# Side-chain choices in a minibinder against MJ1399

The target was the UPF0200 protein MJ1399 from Methanocaldococcus jannaschii.

Target sequence: MLLIGITGMPGAGKSSAYEIAKKYNLPIVSMGDVVRYETKKRGLELTPENVGNTAIKLREEFGNEAIAVACLKYIEENLKDKEIVIVEGIRSLYEVNYFRKHKPLVLIAIHSSPLTRFERLKKRGREDDSANWEVFVERDLRELGFSIGHAIALADFVVVNEKSFEDCLNQLDNILQEILNNLEKYKKYNFIYETLR

Starting binder sequence: DDDDILPEIDFEDESIDLDEIIFELEAFALRQLRRYEREGEEGTPRGRRVALLYGILQLPGEYLSRELLEMIYDELQ

In silico complex, binder last:
């Protein structure tokens, strides 16, 4: 099985991964759904408190790799017969390293500049609100604090999403064609980028 | 708040990027908390509830499912 990981800063356009998965009829797993799955598996009602506590417990048990550990278990239990699985929402190098210890993973980063991402994110809300800027900056710094910047910098492919949604999809399509046409090459693609810790 | 409402979000529309939803909910919650602080309401049941939901929204994005965000949205209204 080959994993195709999708990462990117908030507002970079990671939702485009769902359109590419649909086009190629490939299974896609959202990292965010794993905590919800675990909450249900533990017999807990889906409330903000229970989901938040499940996330904390997973992190206490497995450390920075927690969501990747749970995601891989879900894949092994439900998608074991699939040749290719897309994993959307990878947000740290810890998660990339964990996946690569167990399965080949090709990482695709979707990149947009901070100004472009900010303008996309605030379109749905109130314009000219200082809360918008504070929320944007604090979210970016929080994600960077969890090592998303290392994952992006060390990605195998980069999509520059500064134009239309269609342009982003065309770049993803070209990357998917390259991977699919060279599948045996990418099934050997298992670089683990760790320090001596 | 008089004019501060959450925009309508179609949680059934999978084309909506979760990062957009997270941003909208965080920004709204922060505006509400700033209002409660100015009005001396941070200690009220509503003020404490919004603070709790804002705290959950501070989790890394991979912890924030669409279903969780919908629950938070419903409570912030």
């Amino acid at each position: 099985m080959l994993l195709i990981g999708i990462t990117g800063m908030p507002g970079a356009g990671k939702s485009s991964a769902y359109e590419i998965a649909k086009k190629y009829n490939l299974p896609i797993v959202s990292m965010g759904d794993v905590v919800r799955y675990e909450t249900k598996k533990r017999g807990l009602e889906l409330t903000p408190e229970n989901v938040g506590n499940t996330a904390i417990k997973l992190r206490e048990e497995f450390g920075n790799e927690a969501i990747a550990v749970a995601c891989l278990k879900y894949i092994e239990e439900n998608l074991k017969d699939k040749e290719i699985v897309i994993v959307e929402g990878i947000r740290s190098l810890y998660e990339v390293n964990y996946f690569r210890k167990h399965k080949p993973l090709v990482l695709i980063a979707i990149h947009s500049s901070p100004l472009t991402r900010f303008e996309r994110l605030k379109k749905r809300g109130r314009e000219d609100d200082s809360a918008n800027w504070e929320v944007f900056v604090e979210r970016d710094l929080r994600e960077l604090g969890f090592s998303i910047g290392h994952a992006i910098a060390l990605a195998d492919f980069v999509v520059v999403n500064e134009k239309s949604f269609e342009d982003c999809l065309n770049q993803l399509d070209n990357i998917l064609q390259e991977i699919l046409n060279n599948l045996e090459k990418y099934k050997k693609y298992n670089f683990i980028y760790e320090t001596l810790r | 708040d008089d004019d501060d409402i959450l925009p309508e979000i179609d949680f059934e529309d999978e084309s909506i990027d979760l990062d957009e939803i997270i941003f909208e909910l965080e920004a709204f919650a922060l505006r509400q908390l700033r209002r409660y602080e100015r009005e001396g309401e941070e200690g009220t049941p509503r003020g404490r509830r919004v603070a709790l939901l804002y705290g959950i929204l501070q989790l890394p994005g991979e912890y924030l499912s669409r279903e969780l965000l919908e629950m938070i949205y419903d409570e912030l209204q």

All structures and outcomes here were computed predictions, and none came from a measurement.

## The N-terminal loop and helices 1 and 2

Step 1 was E14D, in the binder's N-terminal loop, where Glu14 had no lasting contact with the target. Set against the starting sequence, the variant was indistinguishable in predicted binding. Asp14 found no partner either, so shortening this side chain probably mattered little. The mutation was not kept.

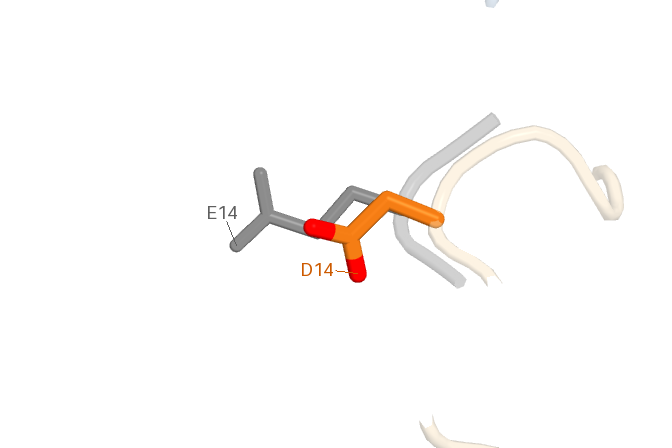
E14D, with the old side chain gray and the new one orange; target residues, blue in close-ups, were too distant to draw here. The close-ups each come from a single predicted structure, whose polar contacts are dashed; some don't hold up in repeat predictions, and the text doesn't count them.

Step 2 was E62D, in binder helix 2. Glu62 made a backbone hydrogen bond with target Gly32 and lay against Ile67 and Arg91, close to the target's acidic Glu95 and Glu143. Binding-wise, the variant was predicted to be improved, and it became the parent sequence, the one on which further mutations were made.

Asp62 kept the Gly32 and Arg91 contacts, traded Ile67 for target Met31 and was no longer near Glu143 in this model. The shorter acid may have eased repulsion, although Glu95 stayed close.

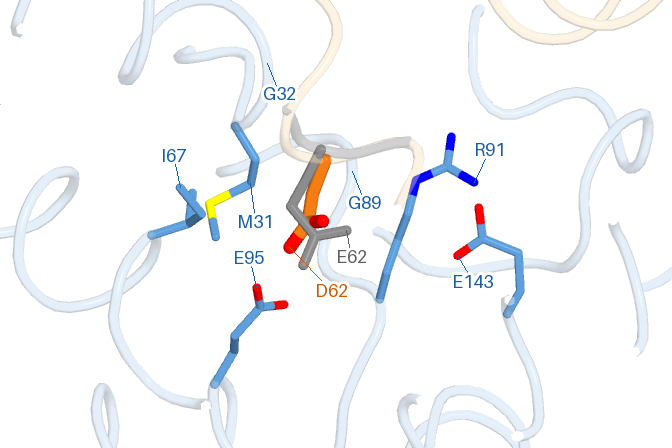
E62D among target Met31, Gly32, Ile67, Arg91, Glu95 and Glu143.

Step 3 was E24H+Q58A+S65D. Binder Glu24, in helix 1, rested on target Arg124, and binder Gln58, in helix 2, hydrogen-bonded to target Arg142. Ser65, in the following binder loop, only grazed target Gly32, Asp33 and Arg36. The combination produced tighter predicted binding, and all three mutations were carried forward.

His24 hydrogen-bonded to the backbone of target Leu121 and leaned on Lys122. Ala58 held target Arg142 through its backbone, while Asp65 formed a salt bridge with Arg36. Binder Glu20 also gained a salt bridge to target Arg124. The new charge pairs were a plausible cause, but no single mutation could be credited.

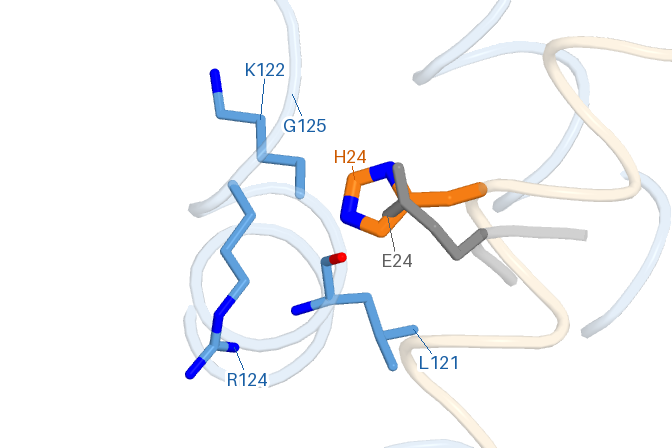
E24H beside target Leu121, Lys122, Arg124 and Gly125.

## Helix 3 and the target patch around Pro48

Step 4 was L68V. Binder Leu68, in helix 3, nestled among target Arg36, Leu46, Thr47, Pro48 and Val51. In terms of predicted binding, this was a setback from the parent sequence, so leucine stayed. Val68 reached only Leu46 and Val51, suggesting that it was too short to span the patch from Arg36 to Pro48.

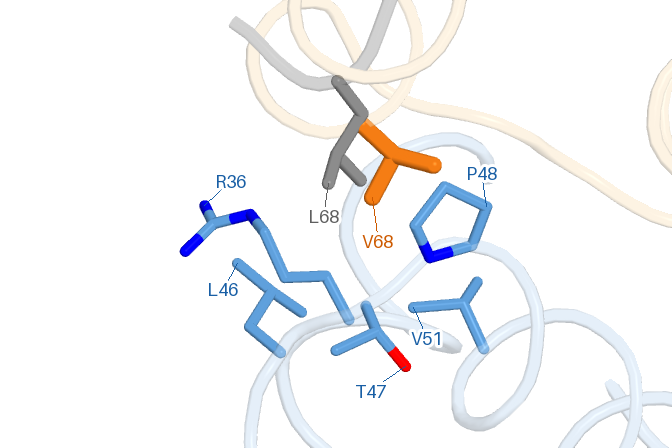
L68V with target Arg36, Leu46, Thr47, Pro48 and Val51.

Step 5 was L52N+D65E+I72V. Binder Leu52 touched target Glu49, binder Asp65 paired with target Arg36, and binder Ile72 sat on target Pro48. Relative to the parent sequence, the set made a poorer predicted binder and was dropped.

Asn52 hardly reached Glu49, while Val72 still met Pro48. Glu65 kept the salt bridge but came near the target's acidic Asp33. Lost packing or added repulsion could have been responsible, and this step did not separate them.

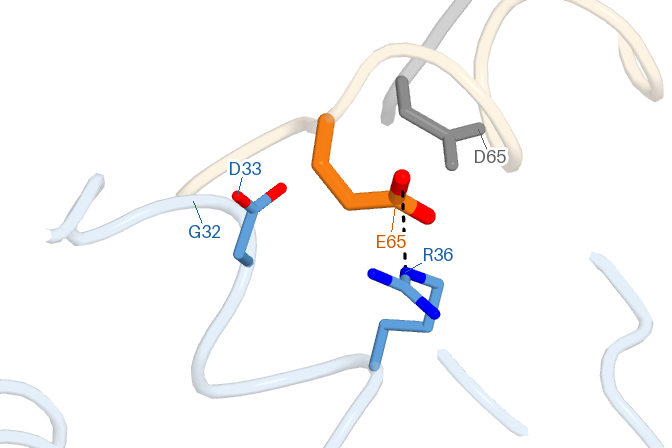
D65E next to target Gly32, Asp33 and Arg36.

## Helices 1 and 2, facing target Val135 and Ala55

Step 6 was A27Y, in binder helix 1, where Ala27 just brushed target Ala131, Asn132 and Val135. Following the mutation, the modelled complex showed essentially unchanged binding, and alanine was retained. Tyr27 packed against all three and target Arg126, but the contact between binder Glu26 and target Val135 was among those lost. The ring may simply have exchanged some contacts for others.

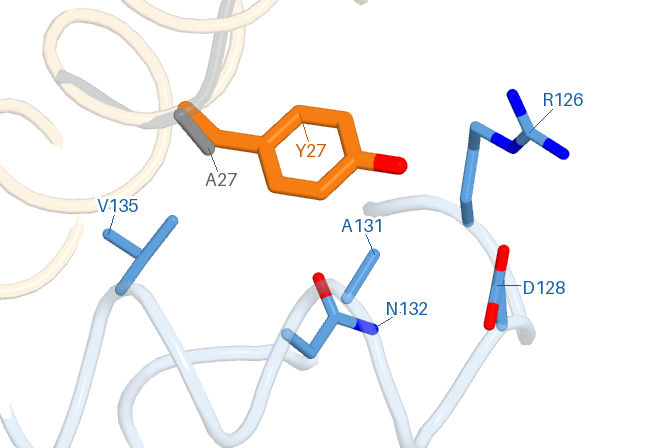
A27Y with target Arg126, Ala131, Asn132 and Val135.

Step 7 was F23Y+E26I+Y63P. Binder Phe23 sat among target Leu121, Lys122, Asn132, Val135 and Phe136. Binder Glu26 touched Val135 and formed salt bridges with target Arg139 and Arg142. Binder Tyr63 lay against target Val35, Ala55 and Ile67, with hydrogen bonds to Arg36 and Arg59. Compared with the parent sequence, the variant's predicted binding was inferior, and it was set aside.

Tyr23 kept its neighbours and added hydrogen bonds to Asn132. Ile26 lost both salt bridges, and Pro63 retained only Val35 and Ala55. The missing polar contacts were reasonable suspects, as was proline's tendency to disturb helices, but the blame could not be divided.

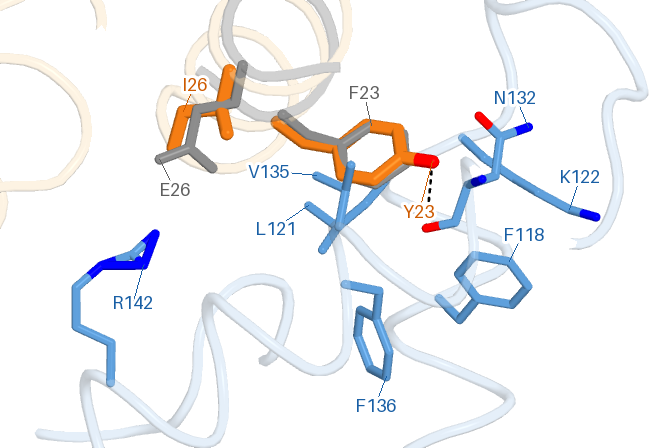
F23Y+E26I with target Leu121, Lys122, Asn132, Val135, Phe136 and Arg142.

Step 8 was L59F, in binder helix 2, where Leu59 touched target Gly52 and Ile56. Predicted binding improved, and the variant became the parent sequence. Phe59 kept target Ile56 and reached target Phe146, so the larger ring may have filled this space better. Target Arg139 also switched its salt bridge from binder Glu26 to binder Asp19, so part of the benefit could have been indirect.

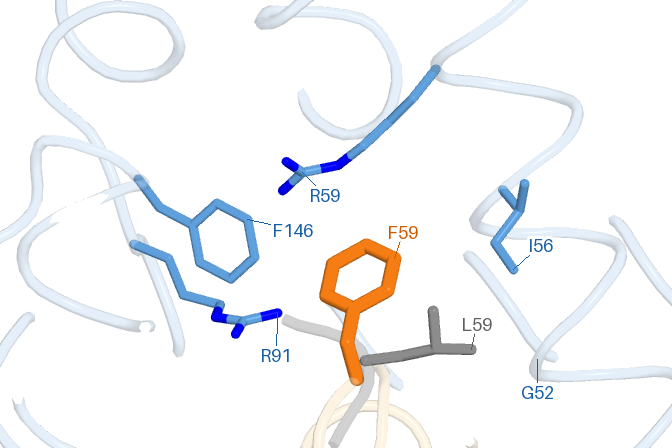
L59F among target Gly52, Ile56, Arg59, Arg91 and Phe146.

## The N-terminus and helix 3

Step 9 was D1S, at the binder's tip, where Asp1 had no settled target partner. What it produced was practically unaltered predicted binding, and it was not adopted. Ser1 was just as unengaged, which probably explained why removing the charge mattered so little.

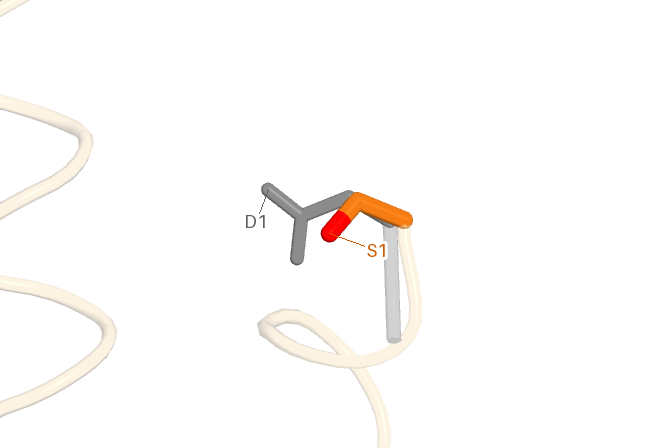
D1S, with no target residue near enough to be drawn.

Step 10 was L68E, replacing the binder leucine that contacted target Arg36, Leu46, Thr47, Pro48 and Val51. In predicted binding it was neither a gain nor a loss, so the parent sequence stood. Glu68 still lay against Pro48 and Val51 and formed a salt bridge with Arg36. Unlike valine, it spanned the patch, and the charge pair may have offset the reduced packing.

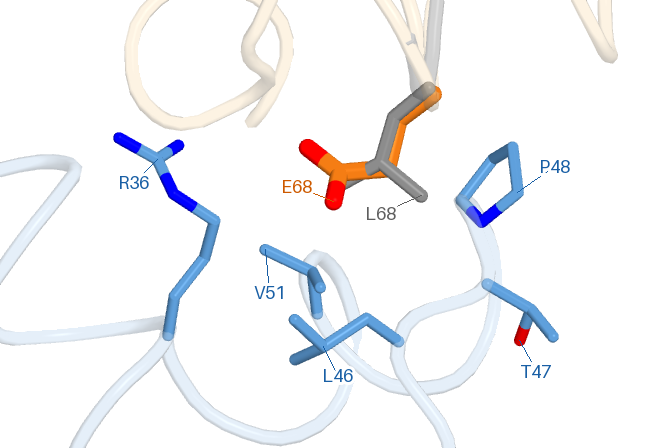
L68E with target Arg36, Leu46, Thr47, Pro48 and Val51.

## Helix 1 and the target patch around Leu121

Step 11 was E20Y+F23Y+D65W. Binder Glu20 touched target Leu121 and paired with Arg124. Binder Phe23 occupied the patch that included target Phe118, Leu121 and Phe136, and binder Asp65 paired with target Arg36. Together the mutations were predicted to make a poorer binder than the parent sequence and were discarded.

Tyr20 kept only Leu121, Tyr23 lost Phe118 but bonded to the backbone of target Asn132, and Trp65 lay on target Arg36, Leu46 and Val51. Both salt bridges disappeared, and the binder shifted on the target. Replacing paired charges with bulky rings was a possible cause.

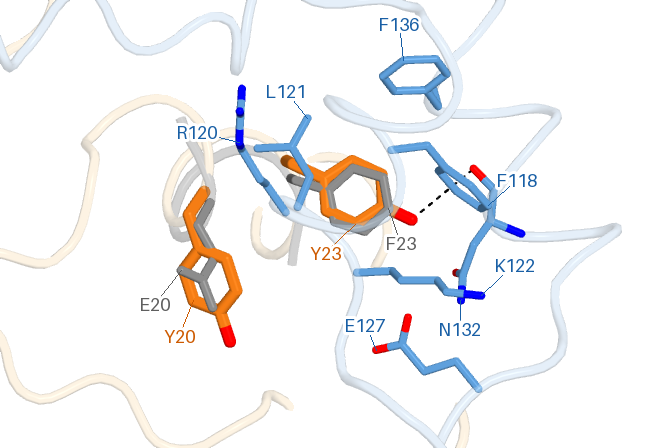
E20Y+F23Y near target Phe118, Leu121, Lys122, Asn132 and Phe136.

Step 12 was F23D alone, placing an acid where the binder's ring had met that largely nonpolar patch. Afterwards, the complex showed about the same computed binding, and Phe23 stayed. Asp23 kept only target Leu121 from the old contacts but gained a salt bridge to target Arg139. That pairing may have compensated for the lost packing.

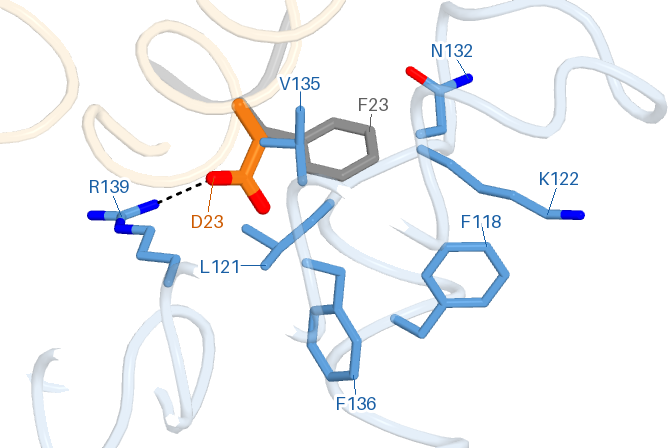
F23D with target Phe118, Leu121, Val135, Phe136 and Arg139.

## The end of helix 2, facing target Gly52 to Arg59

Step 13 was P60H. Binder Pro60 rested against target Gly52 and Ala55. Set against the parent sequence, the variant had superior predicted binding and was carried forward. His60 touched target Gly52 and Ile56, while binder Phe59 moved from target Phe146 to Arg142. Removing a proline may have let the helix settle more comfortably, though the contacts alone did not explain the gain.

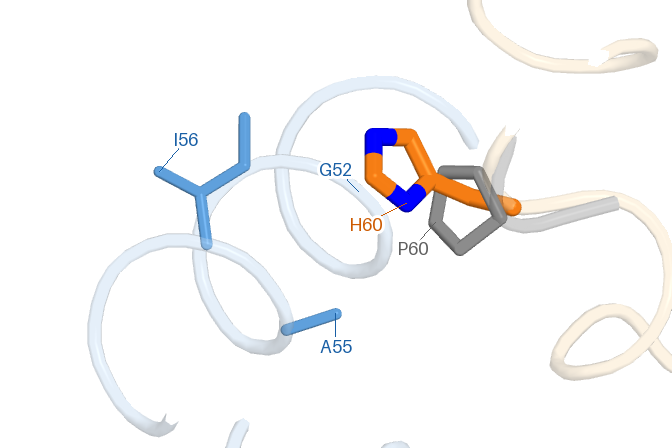
P60H facing target Gly52, Ala55 and Ile56.

Step 14 was D13W+Y63W+I72W. Binder Asp13 skimmed target Arg124, and binder Ile72 sat on target Pro48. Binder Tyr63 contacted target Met31, Gly32, Val35 and Ala55 and hydrogen-bonded to Arg36, Arg59 and Arg91. Binding-wise, the variant was predicted to be impaired, and it was not kept.

Trp13 found no stable partner, and Trp72 still met only Pro48. Trp63 preserved much of the packing and the backbone bond to Arg36 but lost the hydrogen bonds to Arg59 and Arg91. This hinted at a role for the tyrosine hydroxyl, although position 63 was never changed alone.

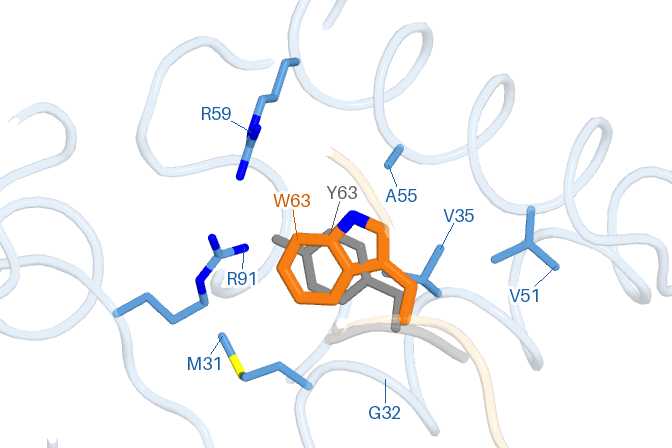
Y63W among target Met31, Val35, Ala55, Arg59 and Arg91.

## The interface as a whole

The best design carried E24H+Q58A+L59F+P60H+E62D+S65D and ranked far above the start in predicted binding.

Final binder sequence: DDDDILPEIDFEDESIDLDEIIFHLEAFALRQLRRYEREGEEGTPRGRRVALLYGILAFHGDYLDRELLEMIYDELQ

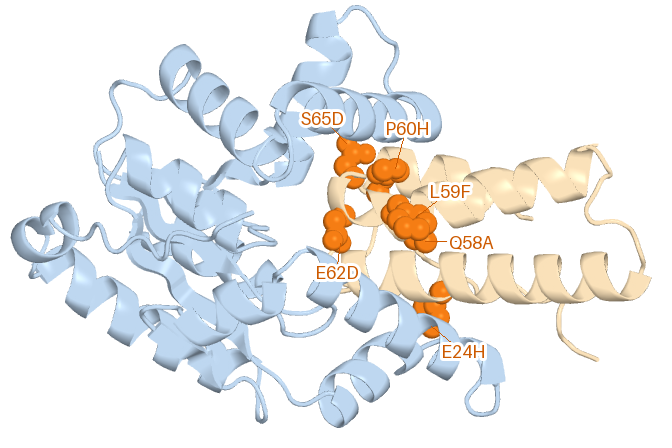
The final complex, with the target pale blue, the binder pale orange and side chains that differ from the start as orange spheres.

The predictions favored acidic binder residues facing the target's basic ones. In the final model, binder Asp19, Glu20, Glu26 and Asp65 paired with target Lys14, Arg124, Arg142 and Arg36, respectively. The clearest preferences lay in binder helix 2, where single mutations supported an aromatic Phe59, histidine over proline at 60, and the shorter acid at 62. Asp62 ended up paired with target Arg91 and Arg139, though again near Glu143. Binder His24, Ala58 and Asp65 were supported only as a group.

Elsewhere in the binder, the predictions favored a side chain at 68 long enough to reach both target Arg36 and Pro48. Position 23 accepted either a well-packed ring or a salt-bridging acid, and tyrosine was the safest choice at 63. They disfavored valine at 68 and combinations that removed the salt bridges at 20, 26 or 65 or the hydrogen bonds at 63. Extra bulk at 27 and changes to unengaged loop residues brought no predicted benefit.